Fitting an antibody to a glycerol dehydratase reactivation factor

How do you grip a surface where exposed aromatic rings sit among acids and asparagines? The rings invite nonpolar cover, while their polar neighbours need partners to replace the water they lose. That is the problem posed by our target, the small subunit of a glycerol dehydratase reactivation factor from Fusobacteriaceae.

Here is the target: MDNRPNITLFCSDNIDREYINEILWGIEEEEIPYLLKIVPSKEVVKENYVSGTLEIGIGVLENGDALLTTRKYDKEYIQKANIFVEKNKLRDLGSNGARLVKGLPLR

And here is the starting antibody Fv: VH: QVQLVESGGGLVKPGGSLRLSCAASGFTFSDYFMTWIRQAPGQGLEWVSYIFRSGARTYYADSVKGRFTISRDNAKNSLFLQMNSLRVEDTAVYYCARTDPAGVMSVWGQGTTVTVSS VL: DIQMTQSPSSLSASVGDRVTITCRASQSIIDSLNWYQQKPGKAPKLLIYAANILQSGVPSRFSGSGSGTDFTLTISSLQPEDFATYYCQQNLNFSQITFGQGTRLEIK

Computed backbone of the complex, before any changes:
């Protein structure tokens, strides 16, 4: 049986998991599955993290910027939040990834 | 008010060592990543080293790797740069800076001068 | 490594002029581009981060634009205190933080 669609998240390997938990919890609260990959920083590029079935992804860069986007979006991101200094925006960024899947208004 | 004050600069011969200090005040030091930047006489800015809030991760410019060590003491609100095997091209004003957002130098000290000369 | 190239190296302008300084990255840095002002004998001061976000306390005559590889700092109406050297800086990767070579803005 095919699994439900998921959001792909690529995270630079210099980032400790604790810094992205709020993003993951935001996705989980919307009940959308995700696939997390910890990769070298050079592999956190849009074409990689939007390559999943949904073509919706989140890249967490070496500098801590979390970028939410889709493959069809013209620019590098729809929404950005820095995991180190914008912690209160991280839950909404994850939730908005899931809301793109559901066709709900973004927060 | 937010303030960073560097010290420890001076004149040193090639091959020598110096330790720079940066005293932080007016903010919760342990909440911020810190960096060192240098500027040779008449030249532009060159990034030197970067340290995470806990000190667990550090990064260095290639020109200083293996010779310089960044460290911090969060209990004393202090940032350090240990400089070994100094070369003439290390001659510069050295600035410490607080980053906010990460990698963005939002607050700078006034600098301390290092001169490497025989 | 990501090279940052500023243009021009120097320029002269009068109070009231609109001034534009450009910065080009050798590869995309998305919007991880910051601008600093440095006056002689002083430490640099952050003006703009993330390409276009004005730092608190910086006058609104300063603005930034651009993404990818091409970035611009604009001063809409030059003031006497704006004569300084300006640097762009990218922070896409912590192991490759680099500055442009600087643009010296002088009074005409």
């Amino acid at each position: 049986m095919d699994n439900r669609p998921n959001i792909t998240l690529f995270c630079s390997d210099n980032i400790d998991r604790e810094y992205i938990n709020e993003i993951l919890w935001g996705i989980e609260e919307e009940e959308i599955p995700y696939l997390l990959k910890i990769v070298p920083s050079k592999e956190v590029v849009k074409e990689n993290y939007v390559s999943g079935t949904l073509e919706i992804g989140i890249g967490v860069l070496e500098n801590g910027d979390a970028l939410l986007t889709t493959r069809k979006y013209d620019k590098e991101y729809i929404q950005k939040a820095n995991i180190f200094v914008e912690k209160n925006k991280l839950r909404d960024l994850g939730s908005n990834g899931a809301r793109l899947v559901k066709g709900l208004p973004l927060r | 008010q937010v303030q960073l004050v560097e010290s420890g600069g001076g004149l040193v011969k090639p091959g020598g060592s110096l330790r720079l200090s940066c005293a932080a005040s007016g903010f919760t030091f342990s909440d911020y990543f810190m960096t060192w930047i240098r500027q040779a006489p008449g030249q532009g800015l060159e990034w030197v080293s970067y340290i995470f809030r806990s000190g667990a991760r550090t990064y260095y410019a290639d020109s200083v790797k293996g010779r310089f060590t960044i460290s911090r003491d969060n209990a004393k609100n202090s940032l350090f740069l240990q400089m070994n095997s100094l070369r003439v091209e290390d001659t510069a004003v050295y600035y410490c800076a607080r980053t906010d957002p990460a990698g963005v130098m939002s607050v700078w000290g006034q600098g301390t001068t290092v001169t490497v000369s025989s | 490594d990501i090279q940052m190239t500023q243009s021009p190296s120097s320029l002269s302008a009068s109070v009231g002029d609109r001034v534009t300084i450009t910065c080009r990255a050798s590869q995309s840095i998305i919007d991880s581009l910051n601008w600093y002002q440095q006056k002689p004998g002083k430490a640099p001061k952050l003006l703009i981060y993330a390409a276009n976000i004005l730092q608190s306390g910086v006058p609104s005559r300063f603005s930034g634009s651009g993404s990818g590889t091409d970035f611009t700092l604009t001063i809409s109406s030059l003031q006497p205190e704006d004569f300084a050297t300006y640097y762009c800086q990218q922070n896409l990767n912590f192991s490759q933080i680099t500055f442009g070579q600087g643009t010296r803005l002088e009074i005409k």

Every structure is predicted, and every binding outcome is computed from those structures, not measured. Numbering runs sequentially along each chain. I label binder residues heavy or light; all others belong to the target.

At the start, heavy F33, heavy F52 and heavy A102 gather around F84, and heavy R57 reaches N14 and D16. The light chain covers E62, N63, E76, Y77 and K80. Each mutant is built on, and compared with, the best design so far.

1. We begin in heavy CDR2, with F to L at position 52 and R to L at position 57. The phenylalanine rests on F84; the arginine lies against N14, hydrogen-bonds to its backbone and forms a salt bridge with D16. What follows for predicted binding is severe impairment, so we keep the starting design. No reliable pose emerges. Leucine cannot make the arginine's polar bonds, which may contribute.

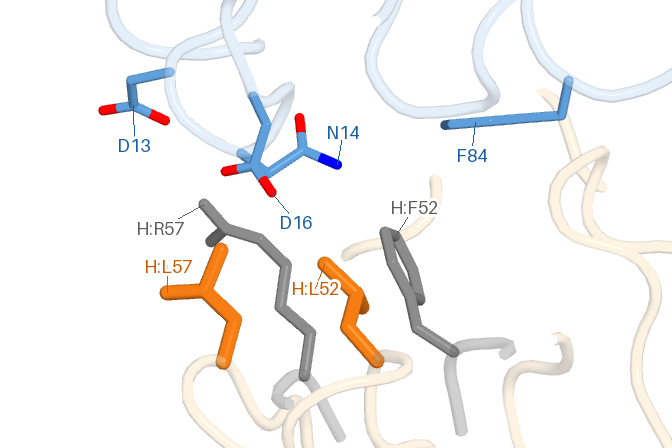
Heavy R to L at 57 and F to L at 52, with old side chains gray, new ones orange, and target D13, N14, D16 and F84 blue. Throughout, dashed lines are the polar contacts of just the one model drawn; the discussion ignores those that don't recur across predictions.

2. Take heavy F to S at position 52, on F84, and heavy P to G at position 101, a CDR3 residue grazing V85. Here's what the pair does: it raises predicted affinity, and both edits carry forward. The serine has no stable contact, and the glycine brushes N82, F84 and V85. Heavy R53 now meets F84, heavy A102 meets N63, and light S95 hydrogen-bonds to E62, while light N93 eases off E62. Perhaps a freer loop lets the interface resettle.

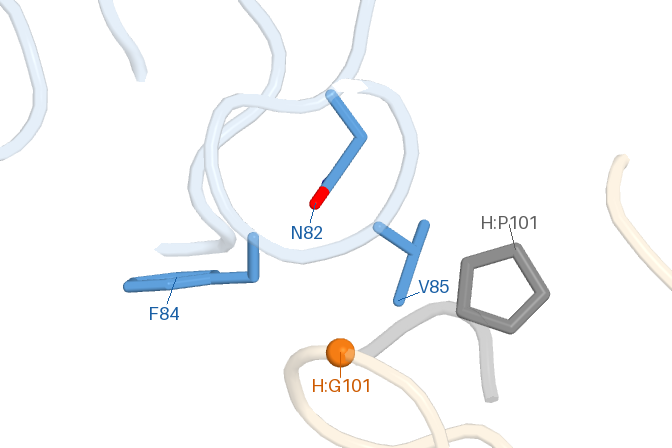
Heavy P to G at 101, with target N82, F84 and V85.

3. Next come heavy F to Y at position 33, light I to L at position 30 and light S to R at position 32, all in CDR1 loops. The old residues contact F84, the E76–Y77 pair and N63, respectively. In this mutant the modelled interaction is greatly weakened. Without a trustworthy pose, I can't assign the cause.

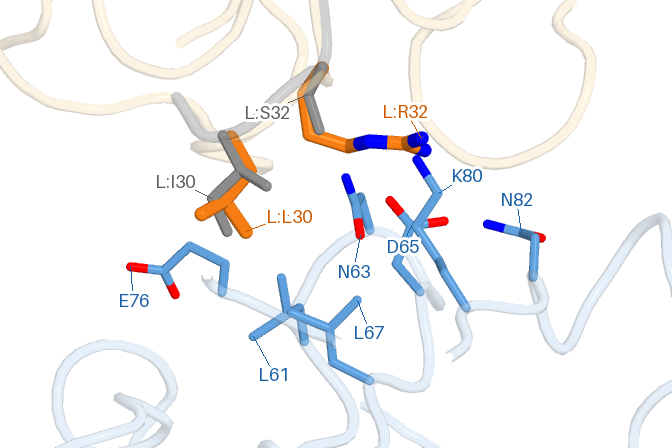
Light S to R at 32 and I to L at 30, overlaid on the earlier pose near target N63, D65, E76 and K80.

4. The binder now takes heavy S to Y at position 52, where serine lacks a partner, and light F to L at position 94, where CDR3 lies against E62 and N63. The prediction is enhanced binding, and we keep both. The tyrosine takes over packing on F84 from heavy R53. The leucine stays against N63, and its backbone hydrogen-bonds to E62. Either new contact could explain the gain.

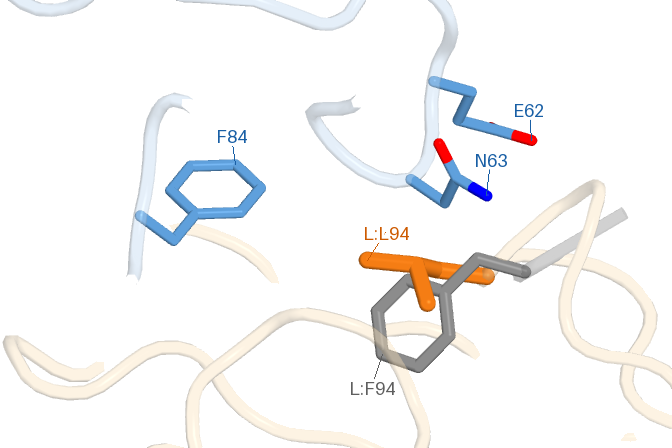
Light F to L at 94, with target E62, N63 and F84.

5. Consider light S to V at position 32 and light L to V at position 92. The serine hydrogen-bonds to N63; the leucine skims L61, E62 and N63. These edits lower computed affinity and are dropped. Light V92 keeps the same faint contacts, but light V32 only brushes N63 and D65. I suspect the missing hydroxyl, although heavy R53 also approaches the similarly charged K87.

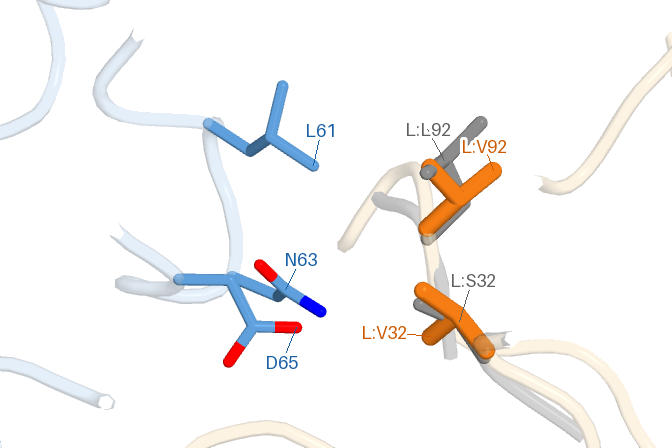
Light L to V at 92 and S to V at 32, with target L61, N63 and D65.

6. This mutant combines heavy R to M at position 57, heavy G to N at position 101 and light L to I at position 94. The arginine holds N14 and D16, the glycine grazes N63, F84 and V85, and the leucine engages E62 and N63. The predicted interaction is much weaker. The isoleucine keeps the backbone bond and the asparagine touches lightly, while the methionine merely brushes N14. Losing the arginine's salt bridge and hydrogen bond is the likeliest cost.

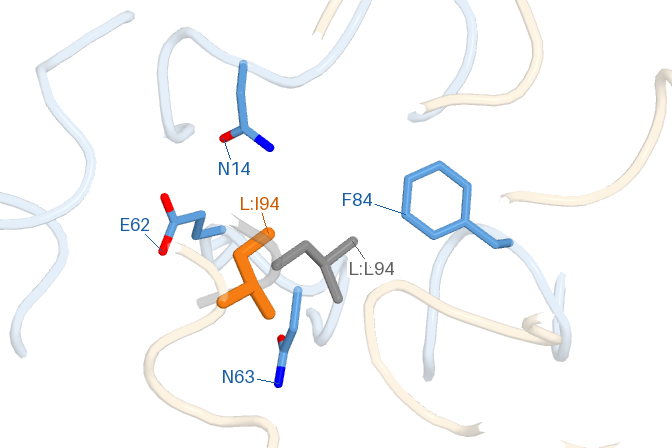
Light L to I at 94, with target N14, E62, N63 and F84.

7. Now we have heavy F to N at position 33, on F84; heavy R to D at position 57, on N14 and D16; and light A to L at position 50, just touching K80. What follows is a steep loss in computed binding, with no dependable pose. An aspartate facing D16 would plausibly be repelled, and F84 may lose cover too.

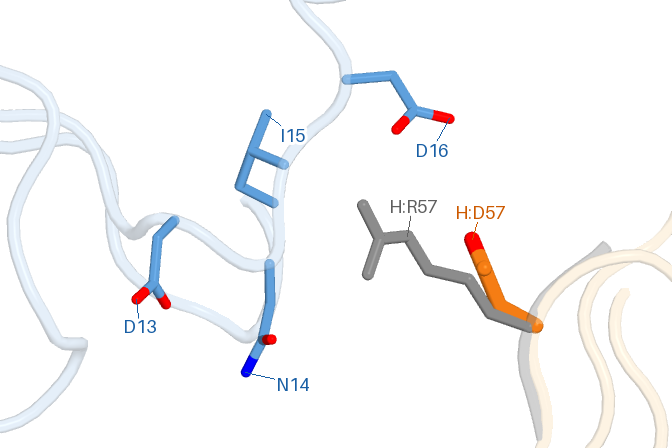
Heavy R to D at 57, overlaid on the earlier pose near target D13, N14, I15 and D16.

8. What about heavy Y to M at position 52, against F84, with heavy R to L at position 57, against N14 and D16? Together they reduce predicted affinity. Both new side chains only graze N14. Nonpolar groups probably offer little to this polar loop, though the lost ring could also matter.

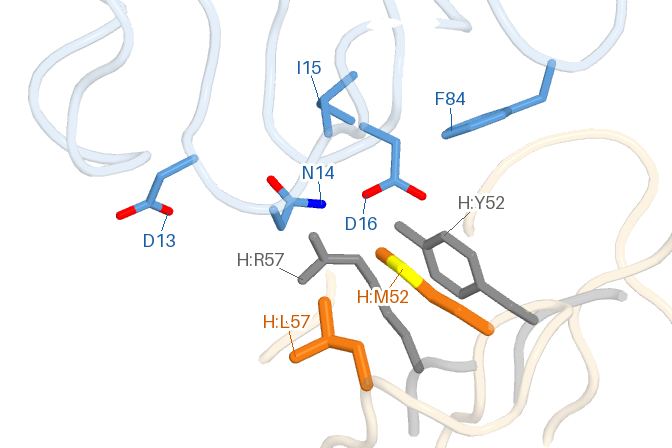
Heavy R to L at 57 and Y to M at 52, with target N14, D16 and F84.

9. Two tyrosines enter the heavy chain: F to Y at position 33, on F84, and R to Y at position 57, on N14 and D16. Here the modelled interaction is sharply weakened. Heavy Y33 still covers F84, but heavy Y57 hardly reaches D16. Heavy R53 swaps its bond to the F84 backbone for one to Y19, and light S95 releases E62. The lost polar bonds seem to outweigh the new one.

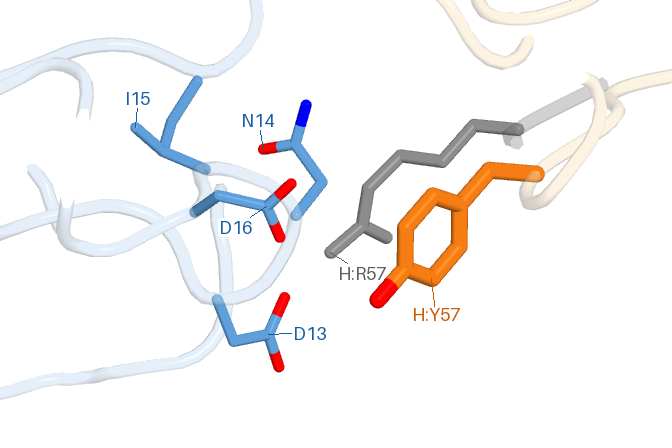
Heavy R to Y at 57, with target D13, N14, I15 and D16.

10. We change heavy F to H at position 33, on F84, and light L to Y at position 94, on E62 and N63. The expected consequence is badly impaired binding. Yet both new residues keep those partners, so the contacts don't explain a loss this large. Histidine may be too polar a neighbour for F84, but the edits aren't separated.

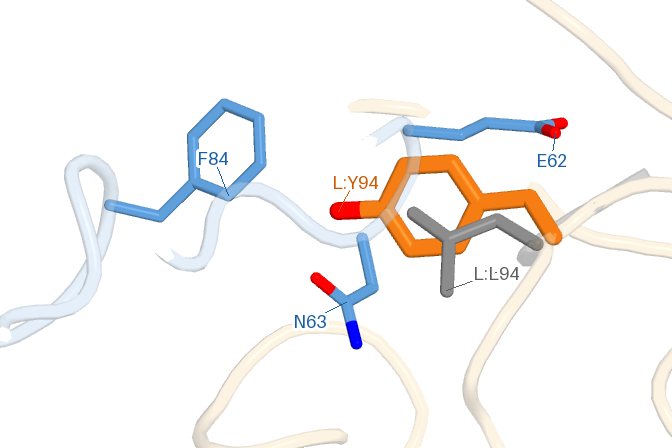
Light L to Y at 94, with target E62, N63 and F84.

11. In the light chain, take I to F at position 30, N to Y at position 93 and S to D at position 95. The isoleucine rests on E76 and Y77, the asparagine skims S41 and E62, and the serine hydrogen-bonds to E62. Here's what they do: they cut predicted affinity drastically. The phenylalanine keeps only E76, the tyrosine meets K42, and the aspartate sits beside E62. Repulsion between those acids may shift the binder, since heavy R57 also loses its bonds to N14 and D16.

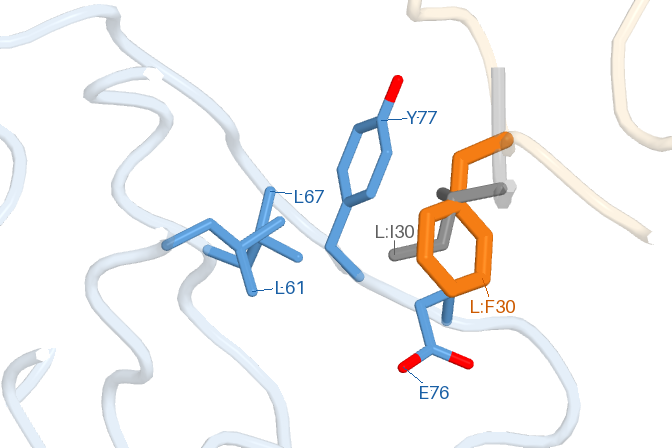
Light I to F at 30, with target L61, L67, E76 and Y77.

12. Next are heavy R to K at position 57, on N14 and D16; heavy D to W at position 100, against V85; and light L to N at position 92, grazing L61 through N63. In this mutant the computed interaction is far weaker, and the placement is uncertain. Tryptophan may crowd V85, or lysine may keep arginine's charge without matching its hydrogen-bond geometry.

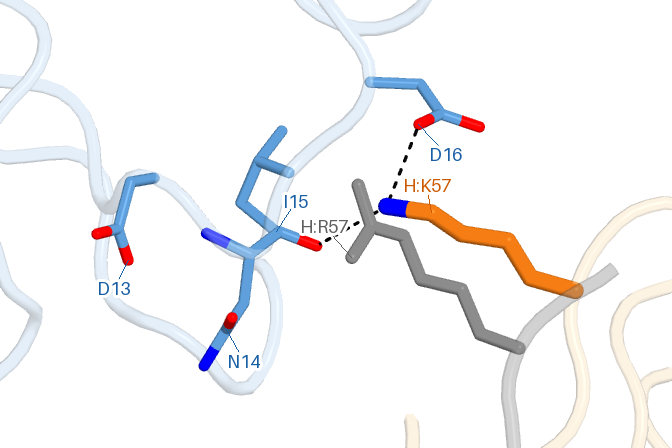
Heavy R to K at 57, with target D13, N14, I15 and D16.

13. The binder receives heavy R to N at position 57, on N14 and D16; light S to Y at position 32, bonded to N63; and light N to H at position 93, near S41 and E62. Predicted binding suffers. The tyrosine lies against L61 and hydrogen-bonds to D65, and the histidine grazes E62. But heavy N57 finds no lasting partner and light I30 leaves Y77, so the new contacts apparently don't repay the losses.

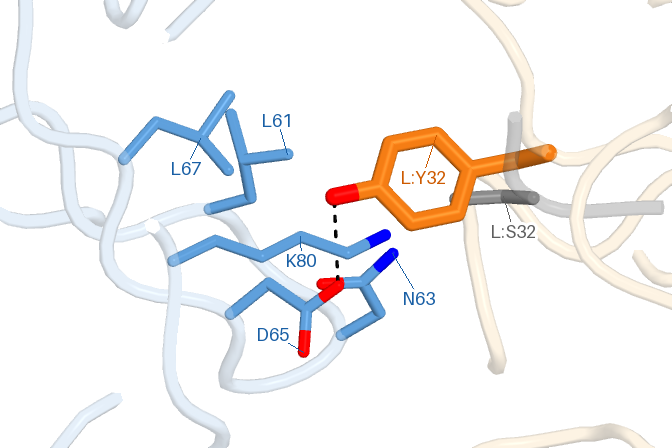
Light S to Y at 32, with target L61, N63, D65, L67 and K80.

14. Try heavy F to L at position 33, on F84; heavy G to N at position 101, near N63, F84 and V85; and light L to D at position 94, on E62 and N63. This set greatly lowers modelled affinity and leaves no convincing pose. An acid beside E62 is one suspect, and the missing ring beside F84 is another.

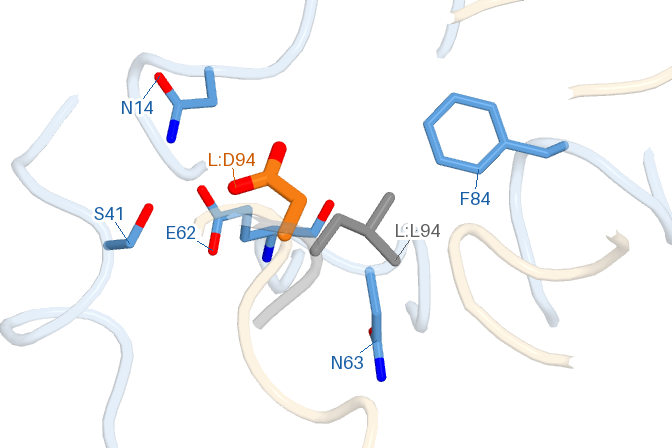
Light L to D at 94, overlaid on the earlier pose near target E62, N63 and F84.

15. Here we combine heavy R to K at position 57, on N14 and D16; heavy A to D at position 102, brushing N63 and N82; and light S to D at position 95, bonded to E62. The interaction is predicted to weaken severely. I have no reliable contacts to read, but added carboxylates probably suit this acidic site poorly.

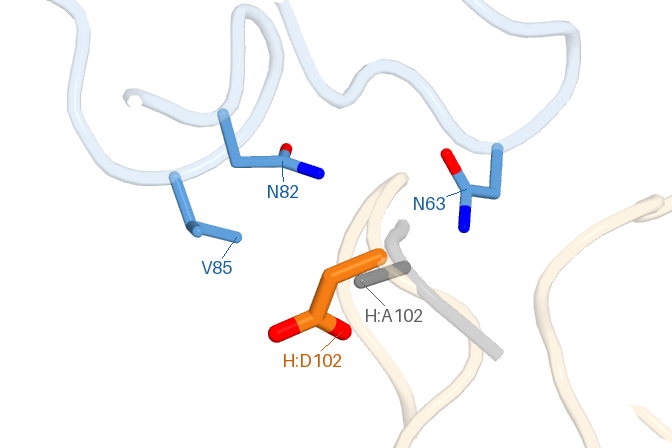
Heavy A to D at 102, overlaid on the earlier pose near target N63, N82 and V85.

16. The edits are heavy F to L at position 33, on F84; heavy A to T at position 102, near N63 and N82; and light D to E at position 31. That aspartate lies against Y77, hydrogen-bonds to it and pairs with K80. What follows is a large drop in computed binding, with no settled pose. Even modest changes in shape or reach may add up to a poor fit.

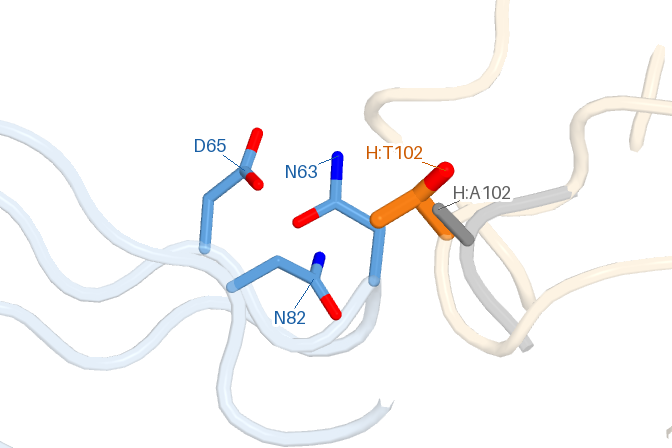
Heavy A to T at 102, overlaid on the earlier pose near target N63, D65 and N82.

17. Still building on mutant 4, take heavy R to Y at position 53, heavy Y to V at position 59 and light L to I at position 94. The arginine hydrogen-bonds to the F84 backbone, the tyrosine grazes N14 and E62, and the leucine engages E62 and N63. These edits raise predicted affinity, and all are kept. Heavy Y53 nestles against Y19 and F84 and hydrogen-bonds to Y19. Heavy V59 has no consistent contact, and light I94 lies against E62 and N63 without the backbone bond. A neutral ring may help by adding packing and removing a positive charge near K87, but no mutant isolates it.

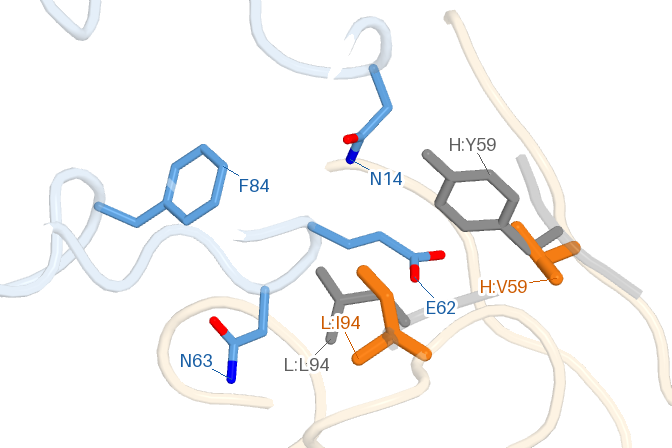
Light L to I at 94 and heavy Y to V at 59, with target N14, E62, N63 and F84.

Mutant 17 is the best overall, predicted to bind far better than the start, with a confidently modelled interface. It differs from the start by heavy Y52, Y53, V59 and G101, and by light I94.

Its sequence is: VH: QVQLVESGGGLVKPGGSLRLSCAASGFTFSDYFMTWIRQAPGQGLEWVSYIYYSGARTVYADSVKGRFTISRDNAKNSLFLQMNSLRVEDTAVYYCARTDGAGVMSVWGQGTTVTVSS VL: DIQMTQSPSSLSASVGDRVTITCRASQSIIDSLNWYQQKPGKAPKLLIYAANILQSGVPSRFSGSGSGTDFTLTISSLQPEDFATYYCQQNLNISQITFGQGTRLEIK

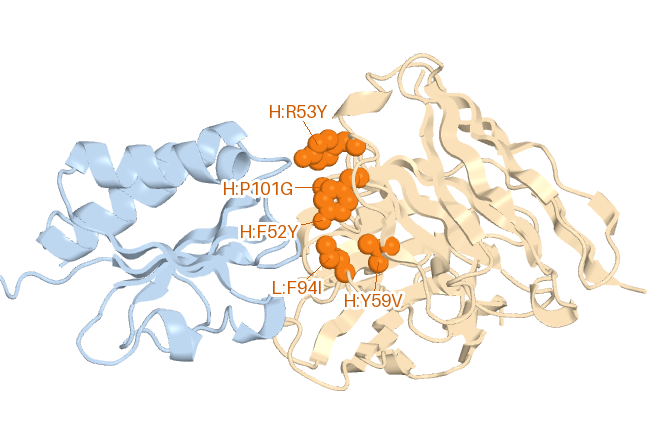
The whole final complex, with the target pale blue, the binder pale orange and side chains that differ from the start as orange spheres.

So what does this target want? The predictions favor aromatic cover for F84 from heavy F33 and heavy Y53, the latter also bonding to Y19. They favor heavy R57 against N14 and D16, with heavy Y52 now hydrogen-bonding to N14. Every mutant replacing heavy F33 or heavy R57 fares worse, though always alongside other edits. Small residues appear to suit heavy positions 101 and 102.

On the light chain, the predictions favor branched nonpolar side chains at position 30, against E76 and Y77, and at position 94, against E62 and N63. Short polar residues complete the fit: light D31 for Y77 and K80, light S32 for N63, and light S95 for E62. They argue against new acids near D16 or E62, and against giving up a well-placed hydrogen bond or salt bridge for bulk alone.